The starting design was a 79-residue minibinder set against a bacterial Immunity protein 40 domain-containing protein.

Target sequence: MTMTWSEDVKKILESGVSLSSVGINNWALNKDQAMLAIDEFEKHKIPVLGGDVYEMVDGYPEANYDNWYCDRNANEELEDFVARSAGNARDYIESYSNLSGQETYFVLIAQ

Starting design: METEKALKAFKDLRNEYKKKYPGIKLPPFAELLNAYMNQVEEGPDDPPETILDKAKKRAKKMMKKAVKKFLEELKKANQ

In silico complex, binder last:
Amino acid sequence: MTMTWSEDVKKILESGVSLSSVGINNWALNKDQAMLAIDEFEKHKIPVLGGDVYEMVDGYPEANYDNWYCDRNANEELEDFVARSAGNARDYIESYSNLSGQETYFVLIAQ
Amino acid sequence: METEKALKAFKDLRNEYKKKYPGIKLPPFAELLNAYMNQVEEGPDDPPETILDKAKKRAKKMMKKAVKKFLEELKKANQ
Repeated sequence: MTMTWSEDVKKILESGVSLSSVGINNWALNKDQAMLAIDEFEKHKIPVLGGDVYEMVDGYPEANYDNWYCDRNANEELEDFVARSAGNARDYIESYSNLSGQETYFVLIAQ
Repeated sequence: METEKALKAFKDLRNEYKKKYPGIKLPPFAELLNAYMNQVEEGPDDPPETILDKAKKRAKKMMKKAVKKFLEELKKANQ
């Protein structure tokens, strides 16, 4: 049996572009979609562990190998980690820019 | 907390390889995690540590493949 995302995670992410065409069980979100998803994850007490950056190149999603990870501190309570990981993800995405001019997409790795 | 443990292990491996090979392009977290998520055994329960160990081994194999590609690109650039 293959592990899958929880229904809450799927519902939050499914408005994005499915990456199943490239063999990845996740969704690519534009900046606005990613920010809304992070808000929903925080409301559901789901930490955002990290993420990857993709670009649409000639209509196909390609990783550009930029990413981030939010390391959980020793003995950090879940509530605190949820809030901190959401903030870290927002900061990364808000400050992100690329020189290519290609539309930037984010893949959120939720717990 | 299996996803968190797996991703932490992947982060540790990525950091190890980035330190040794500055500038290397390593597999995205989504790709590493996808391989882990597809490895659920259907029989009686395996311990989570066994599943995590398999995921670490696979991630390490993916890192070694990235190293091979990186070294070939360096060799080409130095021609």

The binder's first helix lay across target strand residues L49, Y69 and I109, with salt bridges to target D71 and R72. A connecting loop passed target Y65. The second helix began with backbone hydrogen bonds to target D52, then ran past the target's G23–N25 loop toward the target's N-terminus. All structures and outcomes here came from a prediction model rather than measurement, and real binding may differ.

## Step 1: N38I

Binder N38, in the second helix, only grazed target T2. Swapping it for isoleucine left predicted binding essentially unchanged. The isoleucine found no lasting partner, suggesting a peripheral position, and the start remained the working design.

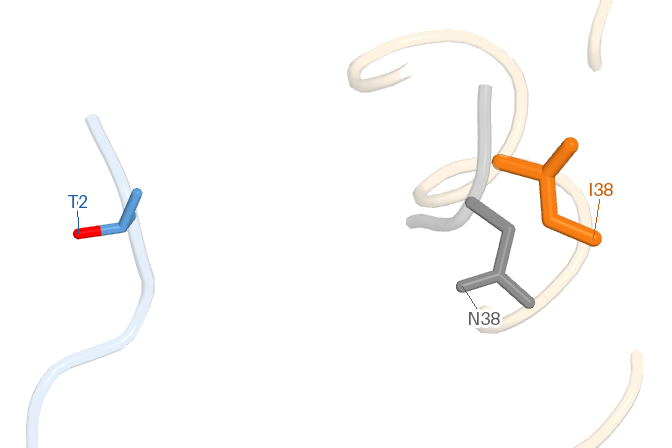
N38I beside target T2, with the old side chain gray, the new one orange and target residues blue, as in all close-ups. Each close-up shows one of several predicted models, with close polar atoms joined by dashes; the description keeps to bonds found in a majority of the models.

## Step 2: A30K

Binder A30, near the start of the second helix, hydrogen-bonded through its backbone to target D52. Lysine here was predicted to impair binding severely. The binder could no longer be placed reliably, so crowding by the long side chain was only a plausible explanation.

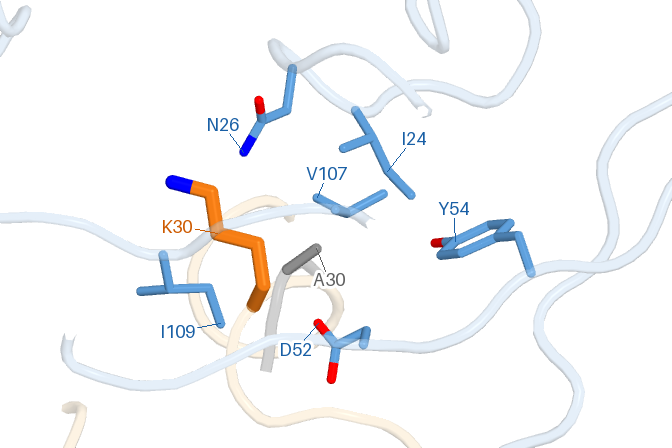
A30K among target I24, N26, D52, Y54, V107 and I109.

## Step 3: F29A

Binder F29 also made a backbone bond to target D52, and rested against target N67 and Y69. The alanine variant was expected to be a much weaker binder. It kept the D52 bond and touched Y69, but lost N67, while binder N34 lost its bond to target N25. The ring probably filled space that a methyl group could not.

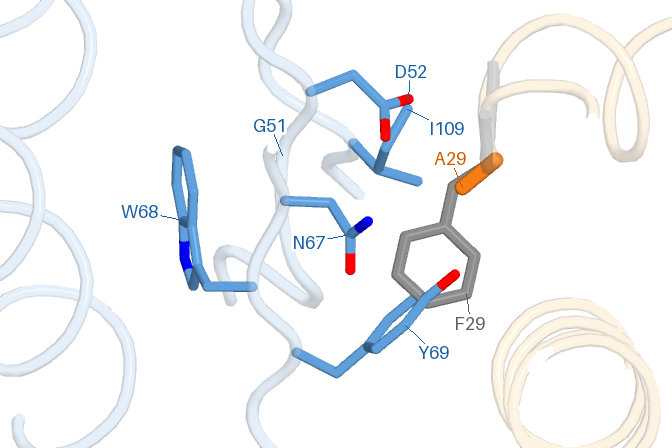
F29A with target D52, N67, Y69 and I109.

## Step 4: F29M and M37H

Methionine replaced binder F29 beside target N67 and Y69, and histidine replaced binder M37, which lay against target M3 and W5. Together the swaps were predicted to impair binding. M29 kept the backbone bond but traded its packing partners for target I109, and H37 made no stable contact. Lost packing at either position could have been responsible.

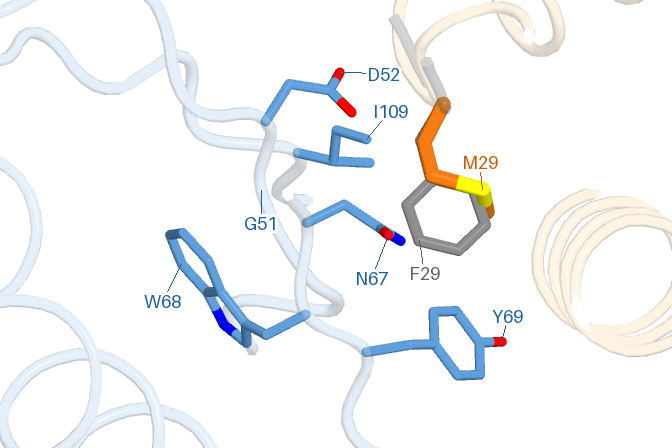
F29M with target D52, N67, Y69 and I109.

## Step 5: N34I

In the second helix, binder N34 touched target I24 and hydrogen-bonded to the backbone of target G23 and N25. Isoleucine gave what was expected to be a far weaker binder. It packed against G23 and I24, but the binder shifted and lost contacts from its L33 and M37. Lacking a polar group, the side chain apparently could not anchor the helix to this loop.

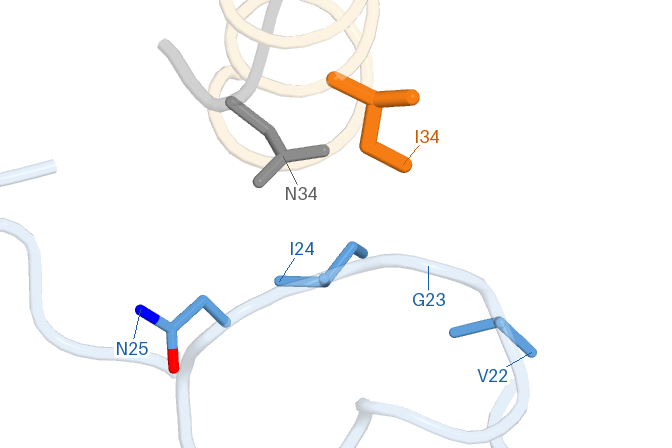
N34I against target V22, G23, I24 and N25.

## Step 6: N34Q

The same asparagine, bonded to the target's G23–N25 loop, next became glutamine. This swap was predicted to improve binding and entered the working design. Q34 retained the bond to target N25 and packed against G23 and I24. Binder F29 now reached target I109 and binder A30 met target I24, although contacts with target W5 disappeared. The longer amide may have preserved hydrogen bonding while letting the helix settle more snugly.

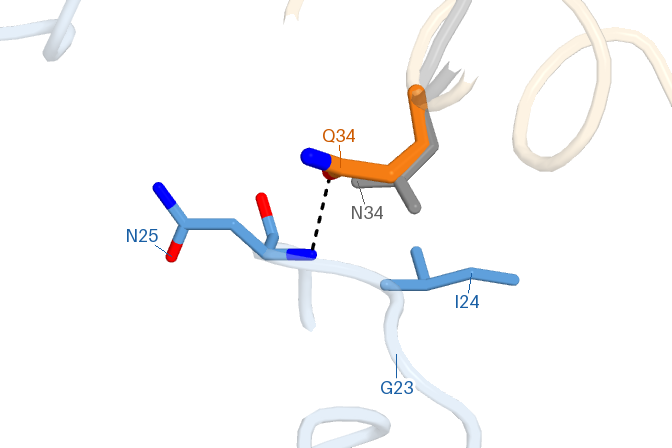
N34Q against target G23, I24 and N25.

## Step 7: L26Q

Binder L26, in the connecting loop, merely brushed target Y65. With glutamine there, the design was expected to be a weaker binder. Q26 brushed Y65 just as lightly, so the contacts did not explain the loss. Leucine may have supported the binder's own loop.

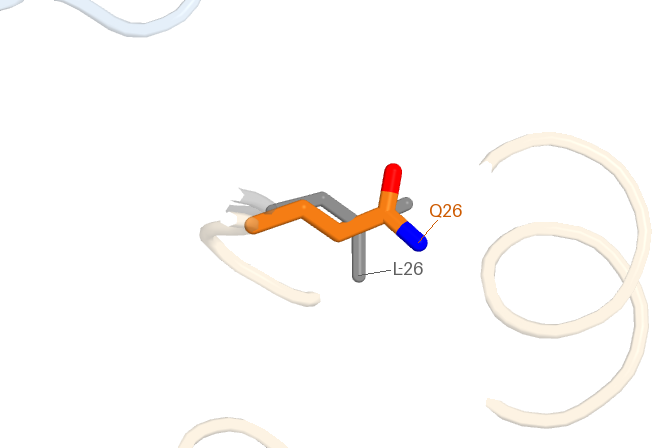
L26Q, with no target residue near enough to be drawn.

## Step 8: F29R

Binder F29 now sat against target N67, Y69 and I109. Arginine in its place was predicted to impair binding. R29 hydrogen-bonded to the backbone of target L49 and W68 and lay against target D52 and Y69, but gave up N67 and I109. The new bonds probably did not repay the cost of losing the ring and partly burying a charge.

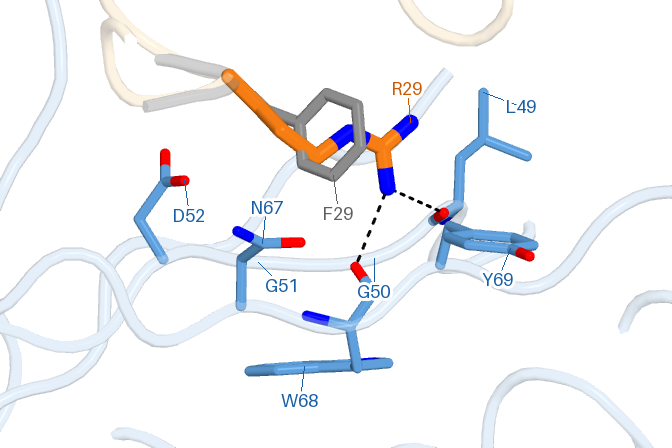
F29R among target L49, D52, N67, W68 and Y69.

## Step 9: P28K and F29R

The same arginine swap was paired with lysine at binder P28, a loop residue resting on target D52. The pair was expected to make a much weaker binder, and no dependable binding geometry emerged. Since F29R alone had cost less, the lysine seemed to add to the damage.

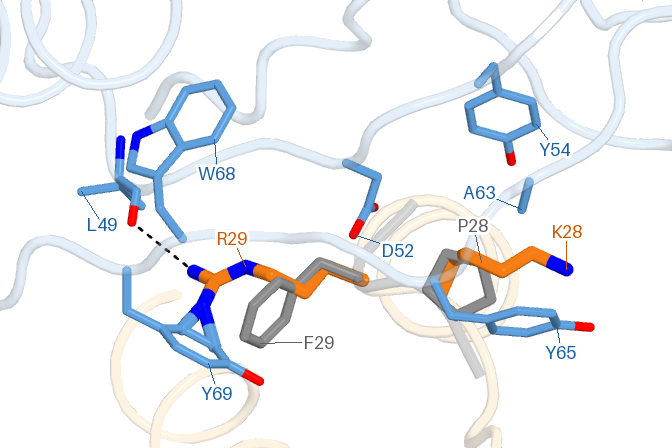
F29R and P28K near target L49, D52, Y54, Y65 and Y69.

## Step 10: L7F

In the working design, binder L7 on the first helix touched target Y69 and I109. Phenylalanine was predicted to improve binding and was carried forward. Its ring kept those partners and also reached target L49, while binder N15 gained a hydrogen bond to target Y69. The larger side chain likely covered this hydrophobic patch more completely.

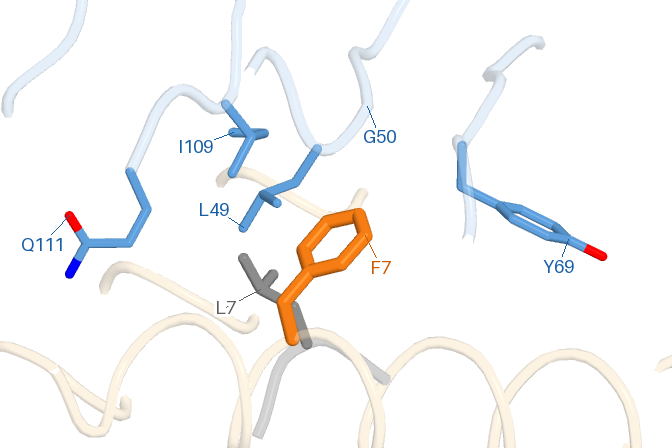
L7F among target L49, G50, Y69, I109 and Q111.

## Step 11: K25F

Binder K25 leaned on target Y65 from the connecting loop. A swap to phenylalanine made no appreciable difference to predicted binding and was not kept. F25 also lay against Y65, as binder P28 now did, suggesting that lysine's hydrocarbon stem already served about as well as a ring.

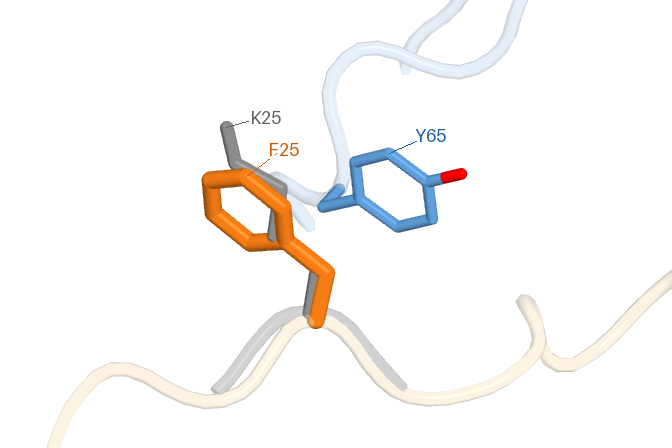
K25F beside target Y65.

## Step 12: T3Q

Early in the first helix, binder T3 touched target Q111. The glutamine variant was expected to bind about equally well, so threonine stayed. Q3 exchanged that contact for a hydrogen bond to the backbone of target A110, apparently an even trade.

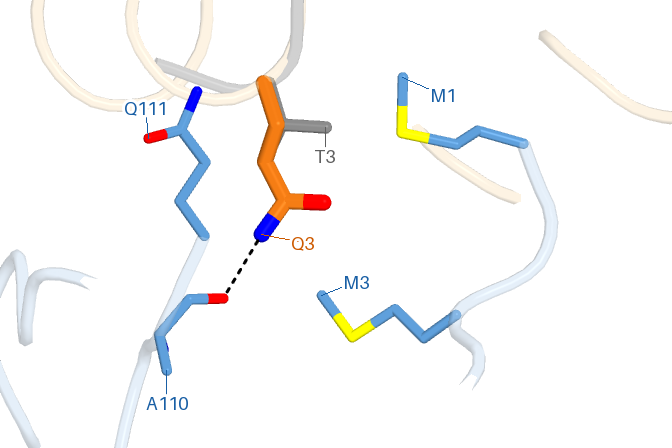
T3Q near target M1, M3, A110 and Q111.

## Step 13: K11N

Binder K11, on the first helix, lay along target Y69 and formed a salt bridge with target D71. Shortening it to asparagine was predicted to impair binding. N11 still touched Y69, but the bridge vanished, as did binder N15's bond to Y69. Binder K8 picked up a bridge to D71, which seemingly could not replace a long, positive side chain at position 11.

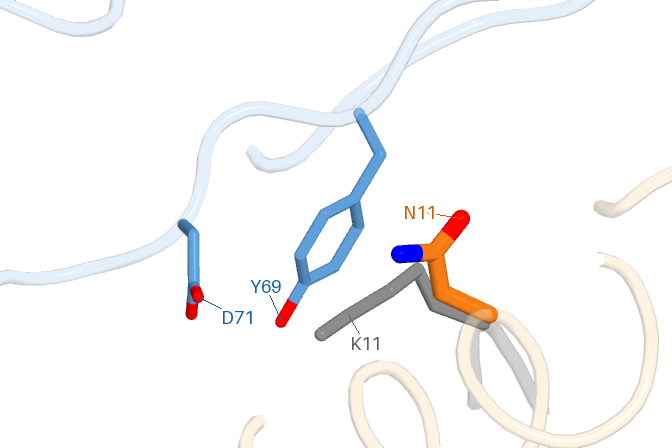
K11N beside target Y69 and D71.

## Step 14: M1N and Q39V

Binder M1, which skimmed target Q111, became asparagine, and binder Q39, a second-helix residue with no consistent target contact, became valine. The result was expected to be a stronger binder and became the working design. N1 packed against target Q111, V39 remained without a partner, and binder K11 added packing against target D71. Either a better-seated terminus or an effect within the binder could have helped, as neither swap was tested alone.

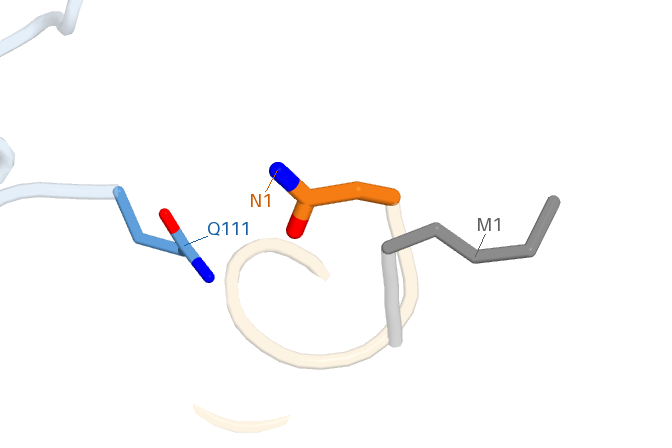
M1N beside target Q111.

## Step 15: P28H

Binder P28 now rested on target D52 and A63. Histidine was predicted to impair binding, even though it kept those contacts, reached target Y65 and hydrogen-bonded to target Y54. The contacts did not account for this, but proline's rigidity may have shaped the loop leading into the second helix.

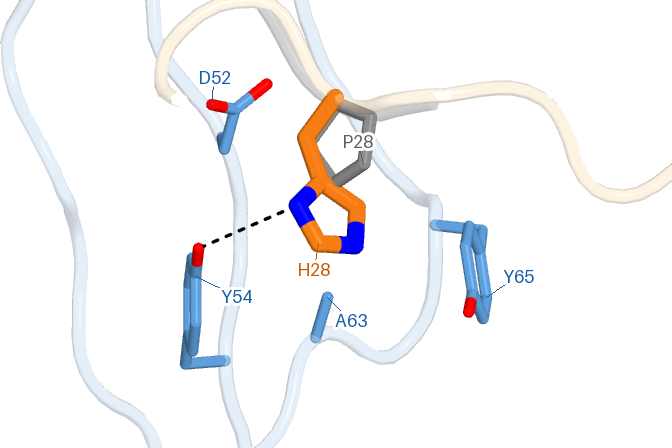
P28H among target D52, Y54, A63 and Y65.

## Step 16: P28K

The same proline, against target D52 and A63, was swapped for lysine, this time alone. A weaker binder was expected. K28 retained both partners and added target Y65, again suggesting that backbone restraint mattered more here than extra contact.

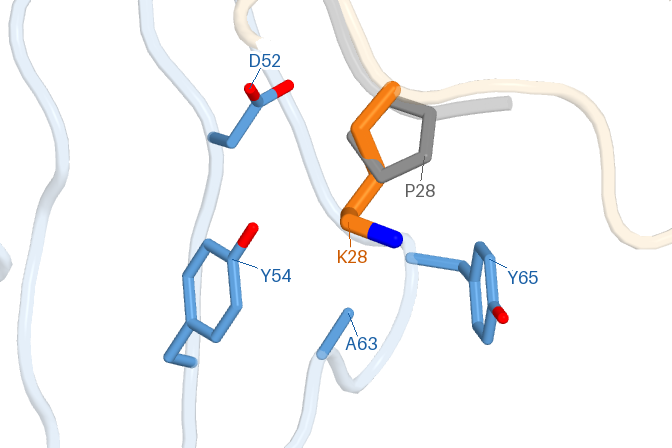
P28K among target D52, Y54, A63 and Y65.

## Step 17: A30K

Binder A30 now touched target I24 besides bonding to target D52. Lysine in this background was predicted to impair binding sharply. K30 kept the backbone bond and pressed against target I24, N26, V107 and I109. However, binder E4 lost its salt bridge to target R72, binder P28 left target A63, and binder Q34 left target I24. A bulky, charged group in this confined, largely nonpolar spot probably disturbed the wider fit.

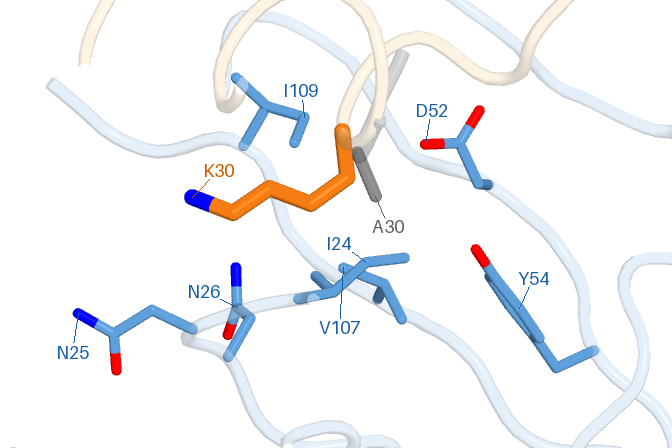
A30K among target I24, N26, D52, V107 and I109.

## What the predictions favored

The best design in the series came from step 14 and carried M1N, L7F, N34Q and Q39V. It was expected to be a far stronger binder than the start, and its interface was modelled with confidence.

Final design: NETEKAFKAFKDLRNEYKKKYPGIKLPPFAELLQAYMNVVEEGPDDPPETILDKAKKRAKKMMKKAVKKFLEELKKANQ

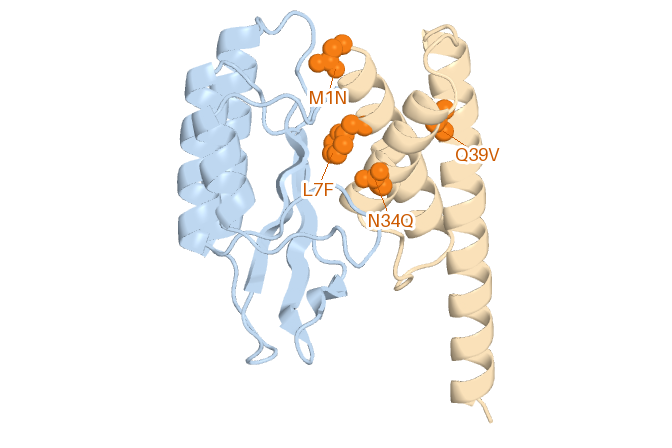
The final complex, with the target pale blue, the binder pale orange and side chains that differ from the start as orange spheres.

The predictions favored phenylalanine at binder positions 7 and 29, together covering the target's L49, N67, Y69 and I109. Around the backbone bonds to target D52, they preferred a rigid proline at binder position 28 and a small alanine at 30. The target's G23–N25 loop was best met by an amide at binder position 34, glutamine more than asparagine, and target D71 by a long, positive side chain at 11. Binder positions 3, 25 and 38 tolerated the swaps tried, while N1 and V39 were supported only as a pair.

The predictions argued against lysine at binder position 30, a purely hydrophobic side chain at 34, and giving up the ring at 29, the proline at 28, the lysine at 11 or the leucine at 26. At positions 28 to 30, added contacts did not make up for replacing a residue whose shape already appeared to suit the site.